The target was FAM3 metabolism regulating signaling molecule D.

Target sequence: MRKLRYKETEDLPQGNPAGRRRSSHHAGAPGGCQQAPPGPHKAAVAQEKGVEKTKCGLSKPCPENFFSFKLSSGAANVVGPSMCFENHLIMSPVKNNVGRGLNIALVNGSTGTVQRESSFDMYSGEPTALVKFLKEIQEGVLVLVASYDDPGTKMNDEIRNLFSNLGSSYAKQLGFRDSWVFLGAKDLKSKSPFEQFLKNDPNTNKYEGWPELLELEGCVPRKVF

Starting minibinder sequence: SMFKSFKKQLEEQKKRGLKPDEKIQADDEDGFALLRIGPSKPPEMIDHAIEFVENLIKEEEKQ

The predicted pose of the binder on its target:
């Protein structure tokens, strides 16, 4: 059952290297996560009435001193992932900064400002770039992750351990065309509650072996340093 | 506190068991959301959510 009828599917041969392109003219700009593309890719998802009172399209506001976020993994290889944090759309297909594999944003946990975003091609890219990126993450930094297409082919035990140290329970199992969304940090006291994982199972998935879309939203406490 | 209400919601979800299409969620009926995860496929995430809220309660009580 294929529900993905998006005009942009034929244009995504370059989606994997999108994180390396000069489309960053507005990347990192202090903007809101406005009109984050939803997984169904009806781009006409207007602001719900509650969005004027909430951030990132959450149905209710977060408590004081919490940041709002919403993560979506990609649907099949057709619609890319998205990440919203405090109304800032950090990574999305419309920003042309998402790609095949793992899409990762770093946010200052005290100020809520975006520090970095990058895409790592986990099908054909070099895993050493991801290792270096993960090792440079400091305490107090929030790590937002969304998979697209295939997060697993270039995965290795070192990367799995680095994500586990960020609070992931499922990075150790992440494989070919699995779906994964995750929010973590080095200074978590326990495993992150903000993780969703779906193993790609041809007998149960919606897309006959292609990854299903996962969504994760919530409120993360602001760090006070 | 609202965090104790969130914890009770999560414990009831765990005790009842989640259906395949059910989200793990903790919302304040009076105005706030804490998390919505799902639909839940990894059942142990409910335990991580409970632990997260327990840590919030502990931090609140240090004040």
């Amino acid at each position: 059952m294929r529900k993905l009828r998006y005009k942009e599917t034929e244009d995504l041969p370059q989606g994997n290297p999108a994180g390396r392109r000069r489309s960053s003219h507005h990347a990192g700009a202090p903007g809101g996560c406005q009109q984050a593309p939803p997984g169904p890719h009806k781009a006409a998802v207007a602001q719900e009435k509650g969005v004027e009172k909430t951030k990132c399209g959450l149905s209710k506001p977060c408590p004081e001193n919490f940041f709002s976020f919403k993560l979506s993994s990609g649907a099949a290889n057709v619609v890319g992932p998205s990440m919203c944090f405090e109304n800032h759309l950090i990574m999305s297909p419309v920003k042309n900064n998402v790609g095949r594999g793992l899409n990762i944003a770093l946010v200052n946990g005290s100020t809520g400002t975006v520090q970095r975003e990058s895409s790592f091609d986990m099908y054909s890219g070099e895993p050493t770039a991801l290792v270096k990126f993960l090792k440079e993450i400091q305490e107090g930094v929030l790590v937002l992750v969304a998979s697209y297409d295939d997060p697993g082919t270039k995965m290795n035990d070192e990367i799995r351990n680095l994500f586990s140290n960020l609070g992931s329970s499922y990075a150790k199992q992440l494989g070919f065309r699995d779906s994964w969304v995750f929010l973590g940090a080095k200074d978590l006291k326990s495993k992150s509650p903000f993780e969703q994982f779906l193993k790609n199972d041809p007998n149960t998935n919606k897309y006959e072996g292609w990854p299903e879309l996962l969504e994760l939203e919530g409120c993360v406490p602001r760090k006070v340093f | 506190s609202m965090f104790k209400s969130f914890k009770k919601q999560l414990e009831e979800q765990k005790k009842r068991g989640l259906k395949p299409d059910e989200k793990i969620q903790a919302d304040d009926e009076d105005g706030f959301a804490l998390l919505r995860i799902g639909p839940s496929k990894p059942p142990e995430m409910i335990d991580h959510a409970i632990e997260f809220v327990e840590n919030l309660i502990k931090e609140e009580e240090k004040q």

Every structure and every shift in binding here was computed, not measured.

## Trial 1: Phe3Leu

We began with Phe3Leu in the binder's first helix, where phenylalanine rested against target Phe66. The thing to note was that predicted affinity stayed about the same, so the starting design remained the current lead. Leucine found no steady partner, but contacts appeared elsewhere with target Lys60, Gln196 and Phe197, perhaps offsetting the loss.

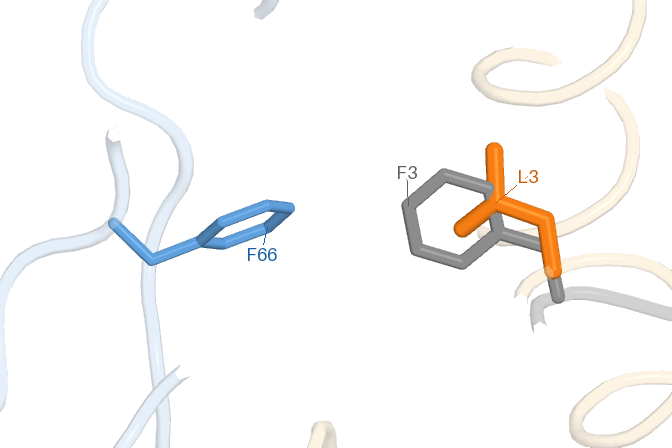
Phe3Leu beside target Phe66, with the old side chain gray, the new one orange and target residues blue. The close-ups each come from a single predicted structure, whose polar contacts are dashed; the description keeps to bonds found in a majority of the models.

## Trial 2: His48Asn

His48Asn replaced a second-helix histidine that hydrogen-bonded to target Ser169 and leaned on target Lys191. Under this change, predicted affinity moved upward, and the variant became the current lead. Asparagine kept the hydrogen bond and gave up the lysine contact, suggesting that a smaller polar group fitted better.

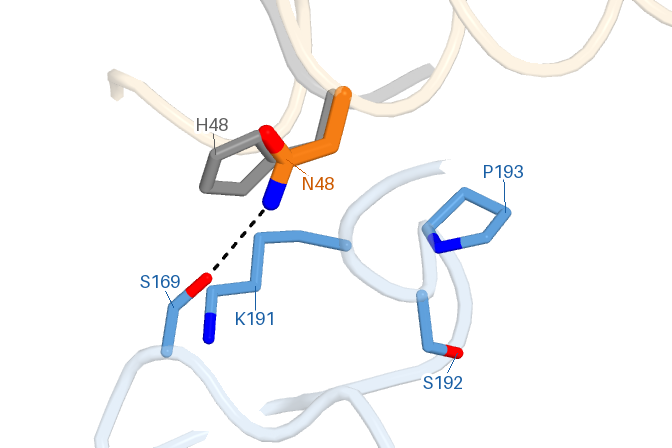
His48Asn with target Ser169, Lys191, Ser192 and Pro193.

## Trial 3: Gly38Ser

Gly38Ser altered a binder loop glycine whose backbone hydrogen-bonded to target Gln196. Our model suggested that recognition was essentially unaffected, and the change was dropped. Serine kept that bond and added a backbone bond to target Glu215, with no evident benefit.

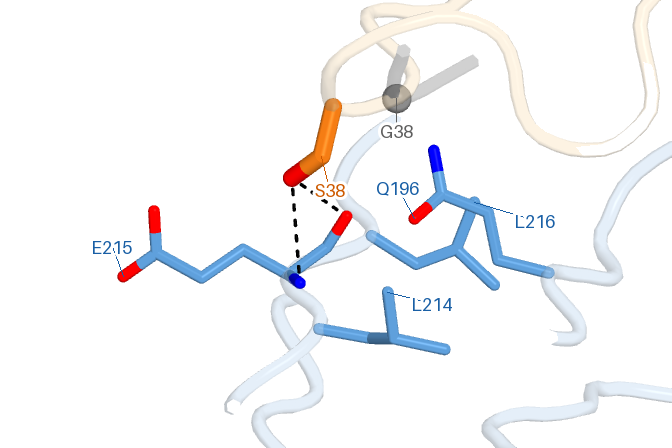
Gly38Ser near target Gln196 and Glu215.

## Trial 4: Lys41Arg

Here we examined Lys41Arg, at a loop position that shared a backbone hydrogen bond with target Phe197. Predicted binding was enhanced, and the change joined Asn48 in the current lead. Arginine preserved the bond and also lay against target Gln196, Leu198 and Leu214. Its longer, flat-ended side chain probably covered more of this surface.

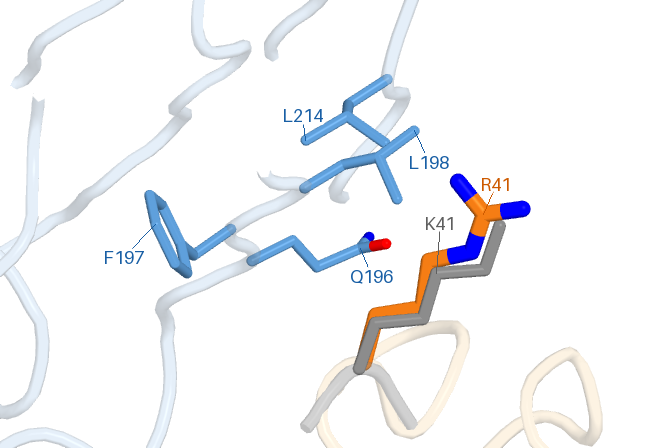
Lys41Arg among target Gln196, Phe197, Leu198 and Leu214.

## Trial 5: Pro42Asn

Next door, Pro42Asn replaced a proline that sat against target Tyr170. With it in place, the target was predicted to be engaged better than by the current lead, so it too was carried forward. Asparagine still touched the tyrosine, and both contacted target Phe197 and hydrogen-bonded to its backbone, while binder Arg41 lost its own bond there. The amide may have offered a better anchor on this target strand.

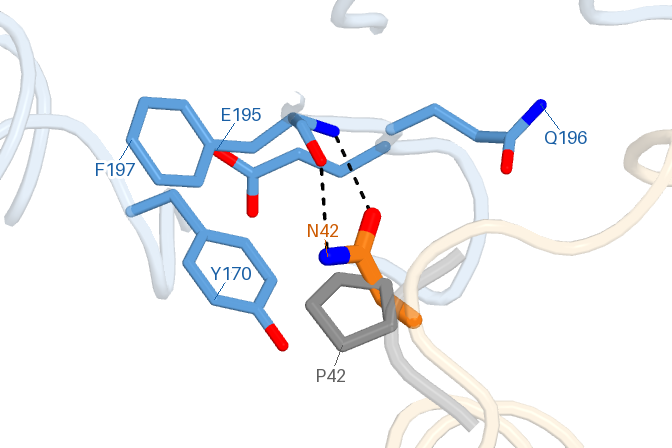
Pro42Asn with target Tyr170 and Phe197.

## Trial 6: Met45Trp

Met45Trp changed a second-helix methionine nestled against target Tyr170, Pro193 and Glu195. We noted that it greatly weakened predicted affinity, and methionine stayed. Tryptophan touched the proline and hydrogen-bonded to its backbone but lost the other partners, and binder Asn48 lost a bond to target Ser192. The rigid ring was probably too bulky for a space that suited a flexible chain.

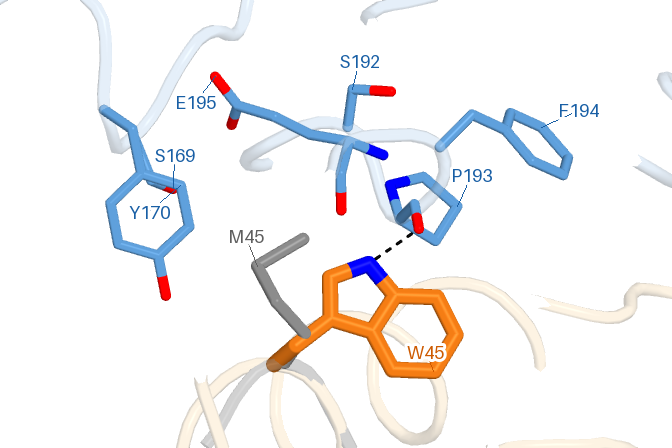
Met45Trp among target Tyr170, Ser192, Pro193 and Glu195.

## Trial 7: Glu51Ser

Further along that helix, Glu51Ser shortened a glutamate lying against target Ser190. Under this change, computed affinity hardly moved, and the current lead stood. The new serine only grazed its partner, so that contact probably contributed little.

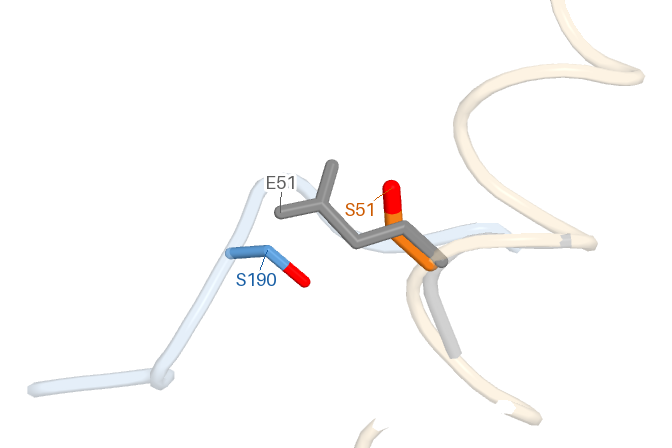
Glu51Ser opposite target Ser190.

## Trial 8: Arg36Val

Arg36Val fell in the binder's second strand. Arginine hydrogen-bonded to target Ser59, lay against target Glu217 while pairing with its backbone, and sat near the positive charge of target Lys60. Our model suggested no real effect on recognition, and arginine stayed. Valine kept the glutamate contacts and added a backbone bond to target Gly218. That bond and the relief of charge repulsion may have balanced losing the serine bond.

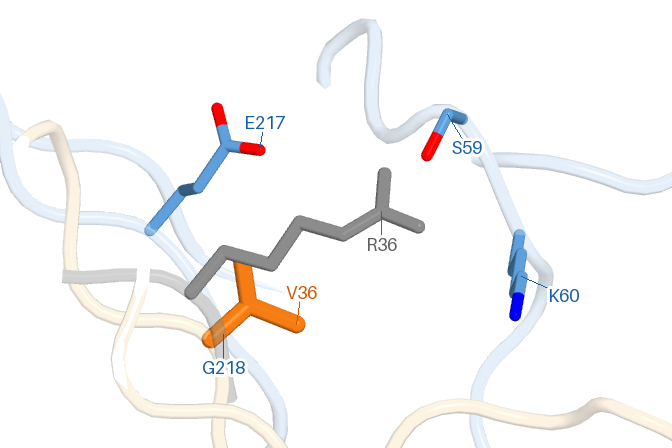
Arg36Val with target Ser59, Lys60, Glu217 and Gly218.

## Trial 9: Glu59Ile

Here we examined Glu59Ile, late in the second helix, where glutamate formed a salt bridge with target Lys189 and touched target Val224. Predicted binding was diminished, and the change was discarded. Isoleucine lost the bridge and scarcely reached the valine. The negative charge likely mattered, especially with binder Lys62 also near that target lysine.

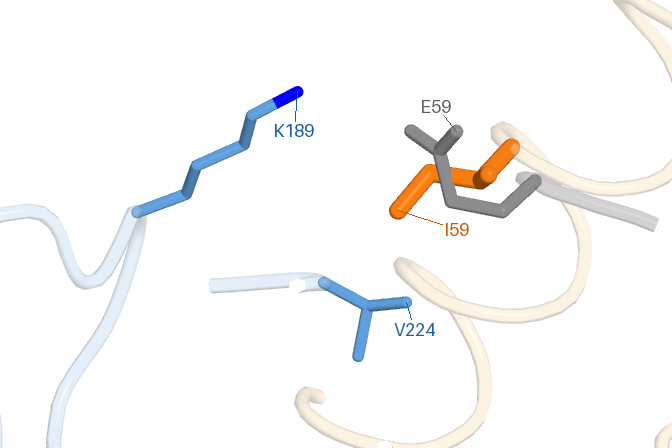
Glu59Ile near target Lys189 and Val224.

## Trial 10: Arg36Phe

Arg36Phe revisited the strand arginine that contacted target Ser59 and Glu217. With phenylalanine in place, modelled engagement was about as good as with the current lead, which was retained. The ring only brushed target Glu217 and Gly218, while binder Lys23 gained a possibly compensating salt bridge to that glutamate. As with valine, the arginine side chain appeared dispensable.

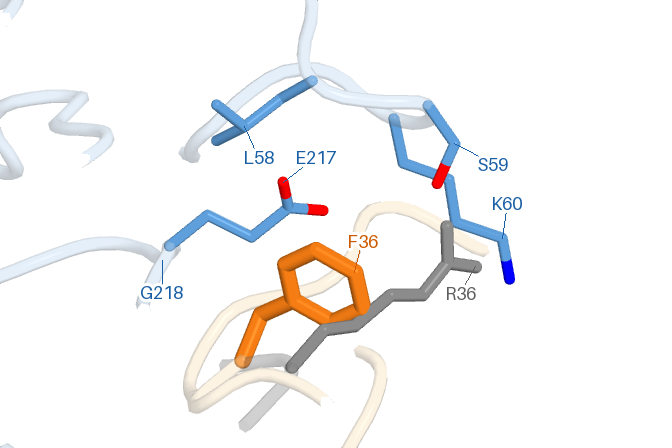
Arg36Phe with target Ser59, Lys60, Glu217 and Gly218.

## Trial 11: Leu35Gln

Leu35Gln replaced the neighbouring strand leucine, which pressed against target Phe194. We noted weaker predicted affinity, so leucine stayed. Glutamine lost the aromatic contact and only skimmed target Glu217. A polar amide was presumably a poor match for this hydrophobic patch.

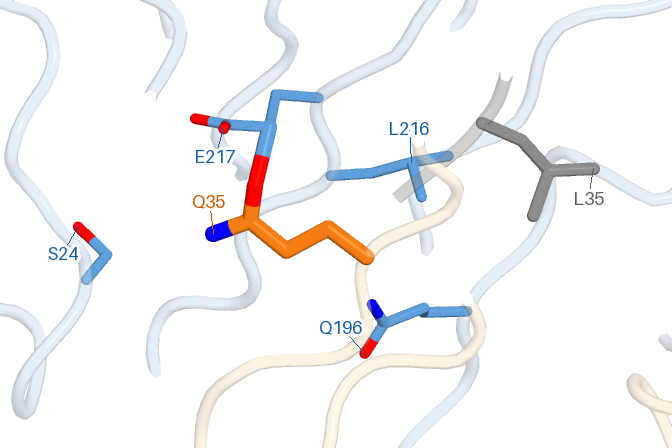
Leu35Gln near target Gln196, Leu216 and Glu217, with the old binder overlaid on the new pose.

## Trial 12: Asn42Leu

Asn42Leu changed the loop asparagine that touched target Tyr170 and Phe197 and bonded to the latter's backbone. Under this change, predicted affinity moved downward, and asparagine was kept. Leucine touched both residues and target Gln196 too, but made no hydrogen bond. Since proline also lacked it and fared worse than asparagine, the bond probably mattered more than extra packing.

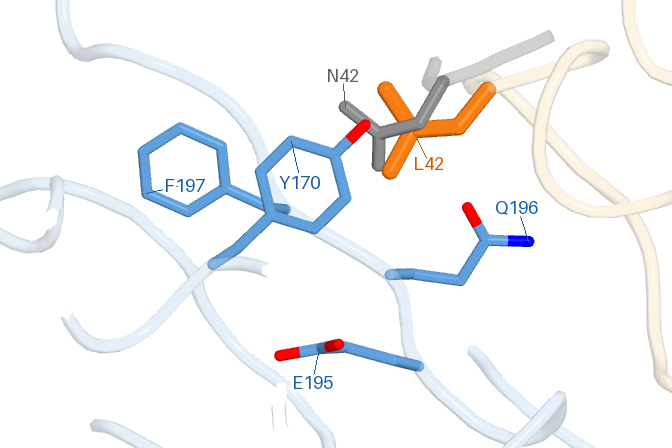
Asn42Leu with target Tyr170, Gln196 and Phe197.

## Trial 13: Ser40Asp

Ser40Asp put a negative charge on a loop position that only grazed target Gln196. Our model suggested that it hindered recognition, and it was dropped. Aspartate made the same faint contact, so local contacts did not explain the result. Links to target Ser59, Lys60 and Cys62 disappeared elsewhere, hinting at an indirect effect.

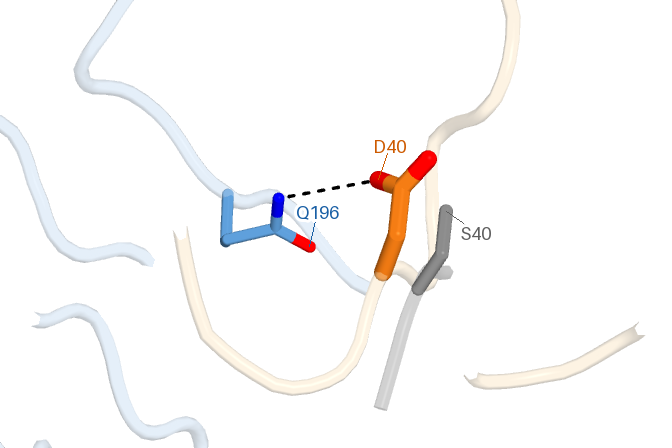
Ser40Asp beside target Gln196.

## Trial 14: Leu34Gln

Here we examined Leu34Gln, at a strand leucine that touched target Phe66 and paired with the backbone of target Cys219. Predicted binding was largely unaffected, and the current lead stood. Glutamine instead met target Lys60 and paired with the backbone of target Pro61. Other contacts shifted too, suggesting a different but comparable fit.

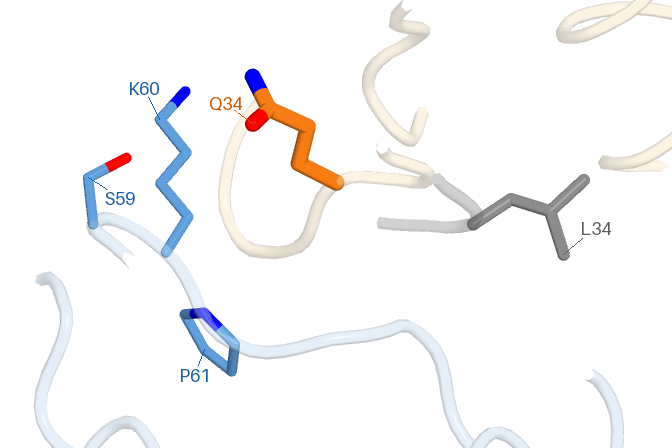
Leu34Gln near target Ser59, Lys60 and Pro61, with the old binder overlaid on the new pose.

## Trial 15: Ile37Ser

Ile37Ser replaced a strand isoleucine seated against target Gln196 and Leu216. With serine in place, the target was predicted to be engaged worse than by the current lead, so isoleucine stayed. Serine reached only the glutamine, and either its polarity or its small size could have been responsible.

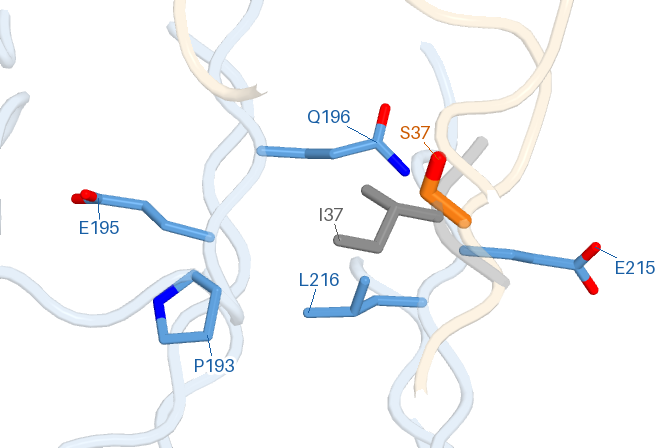
Ile37Ser with target Gln196 and Leu216.

## Trial 16: Ile37Ala

Ile37Ala trimmed the same isoleucine, beside target Gln196 and Leu216, to a methyl group. We noted that predicted affinity weakened, and the change was dropped. Alanine, though nonpolar, also lost the leucine contact, so the two variants together pointed to a need for hydrophobic bulk.

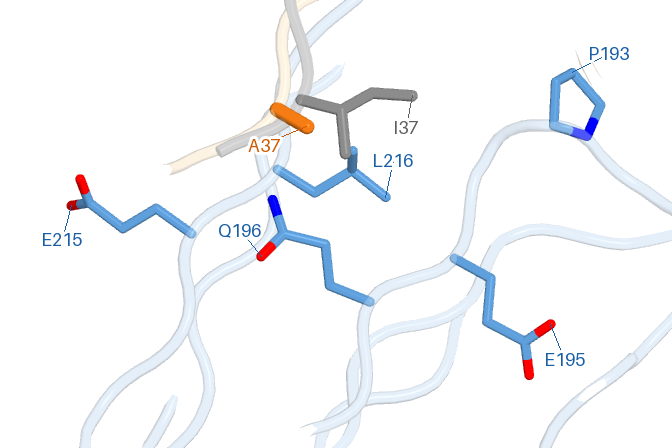
Ile37Ala with target Gln196 and Leu216.

## What the predictions favored

The best design came from trial 5 and carried Lys41Arg, Pro42Asn and His48Asn. It was predicted to bind far better than the start, with a confidently modelled interface.

Final sequence: SMFKSFKKQLEEQKKRGLKPDEKIQADDEDGFALLRIGPSRNPEMIDNAIEFVENLIKEEEKQ

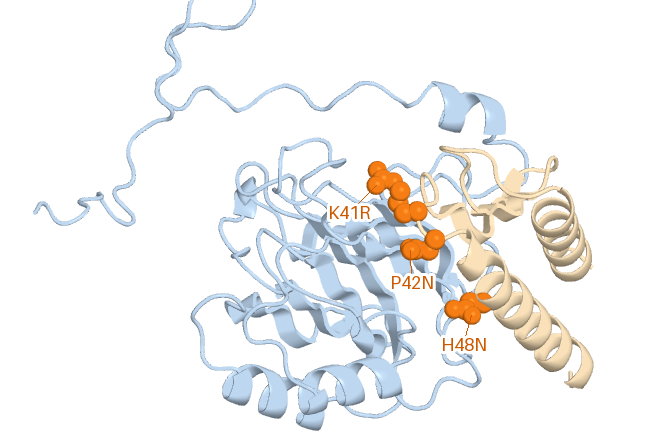
The final complex, with the target pale blue, the binder pale orange and the changed side chains as orange spheres.

The predictions favored a binder strand pairing with the backbone of target Pro61, Glu217 and Cys219, with sizeable hydrophobic side chains at binder positions 35 and 37 facing target Phe194 and Leu216. In the binder's loop, they preferred arginine's reach at 41 and a hydrogen-bonding asparagine at 42. Along its second helix, they favored flexible methionine at 45, compact, polar asparagine at 48, and a negative charge at 59 opposite target Lys189.

Binder positions 3, 34, 36, 38 and 51 tolerated the changes tried. The predictions argued against a polar residue at 35, small ones at 37, aspartate at 40, a purely hydrophobic one at 42, a bulky ring at 45, and losing the charge at 59.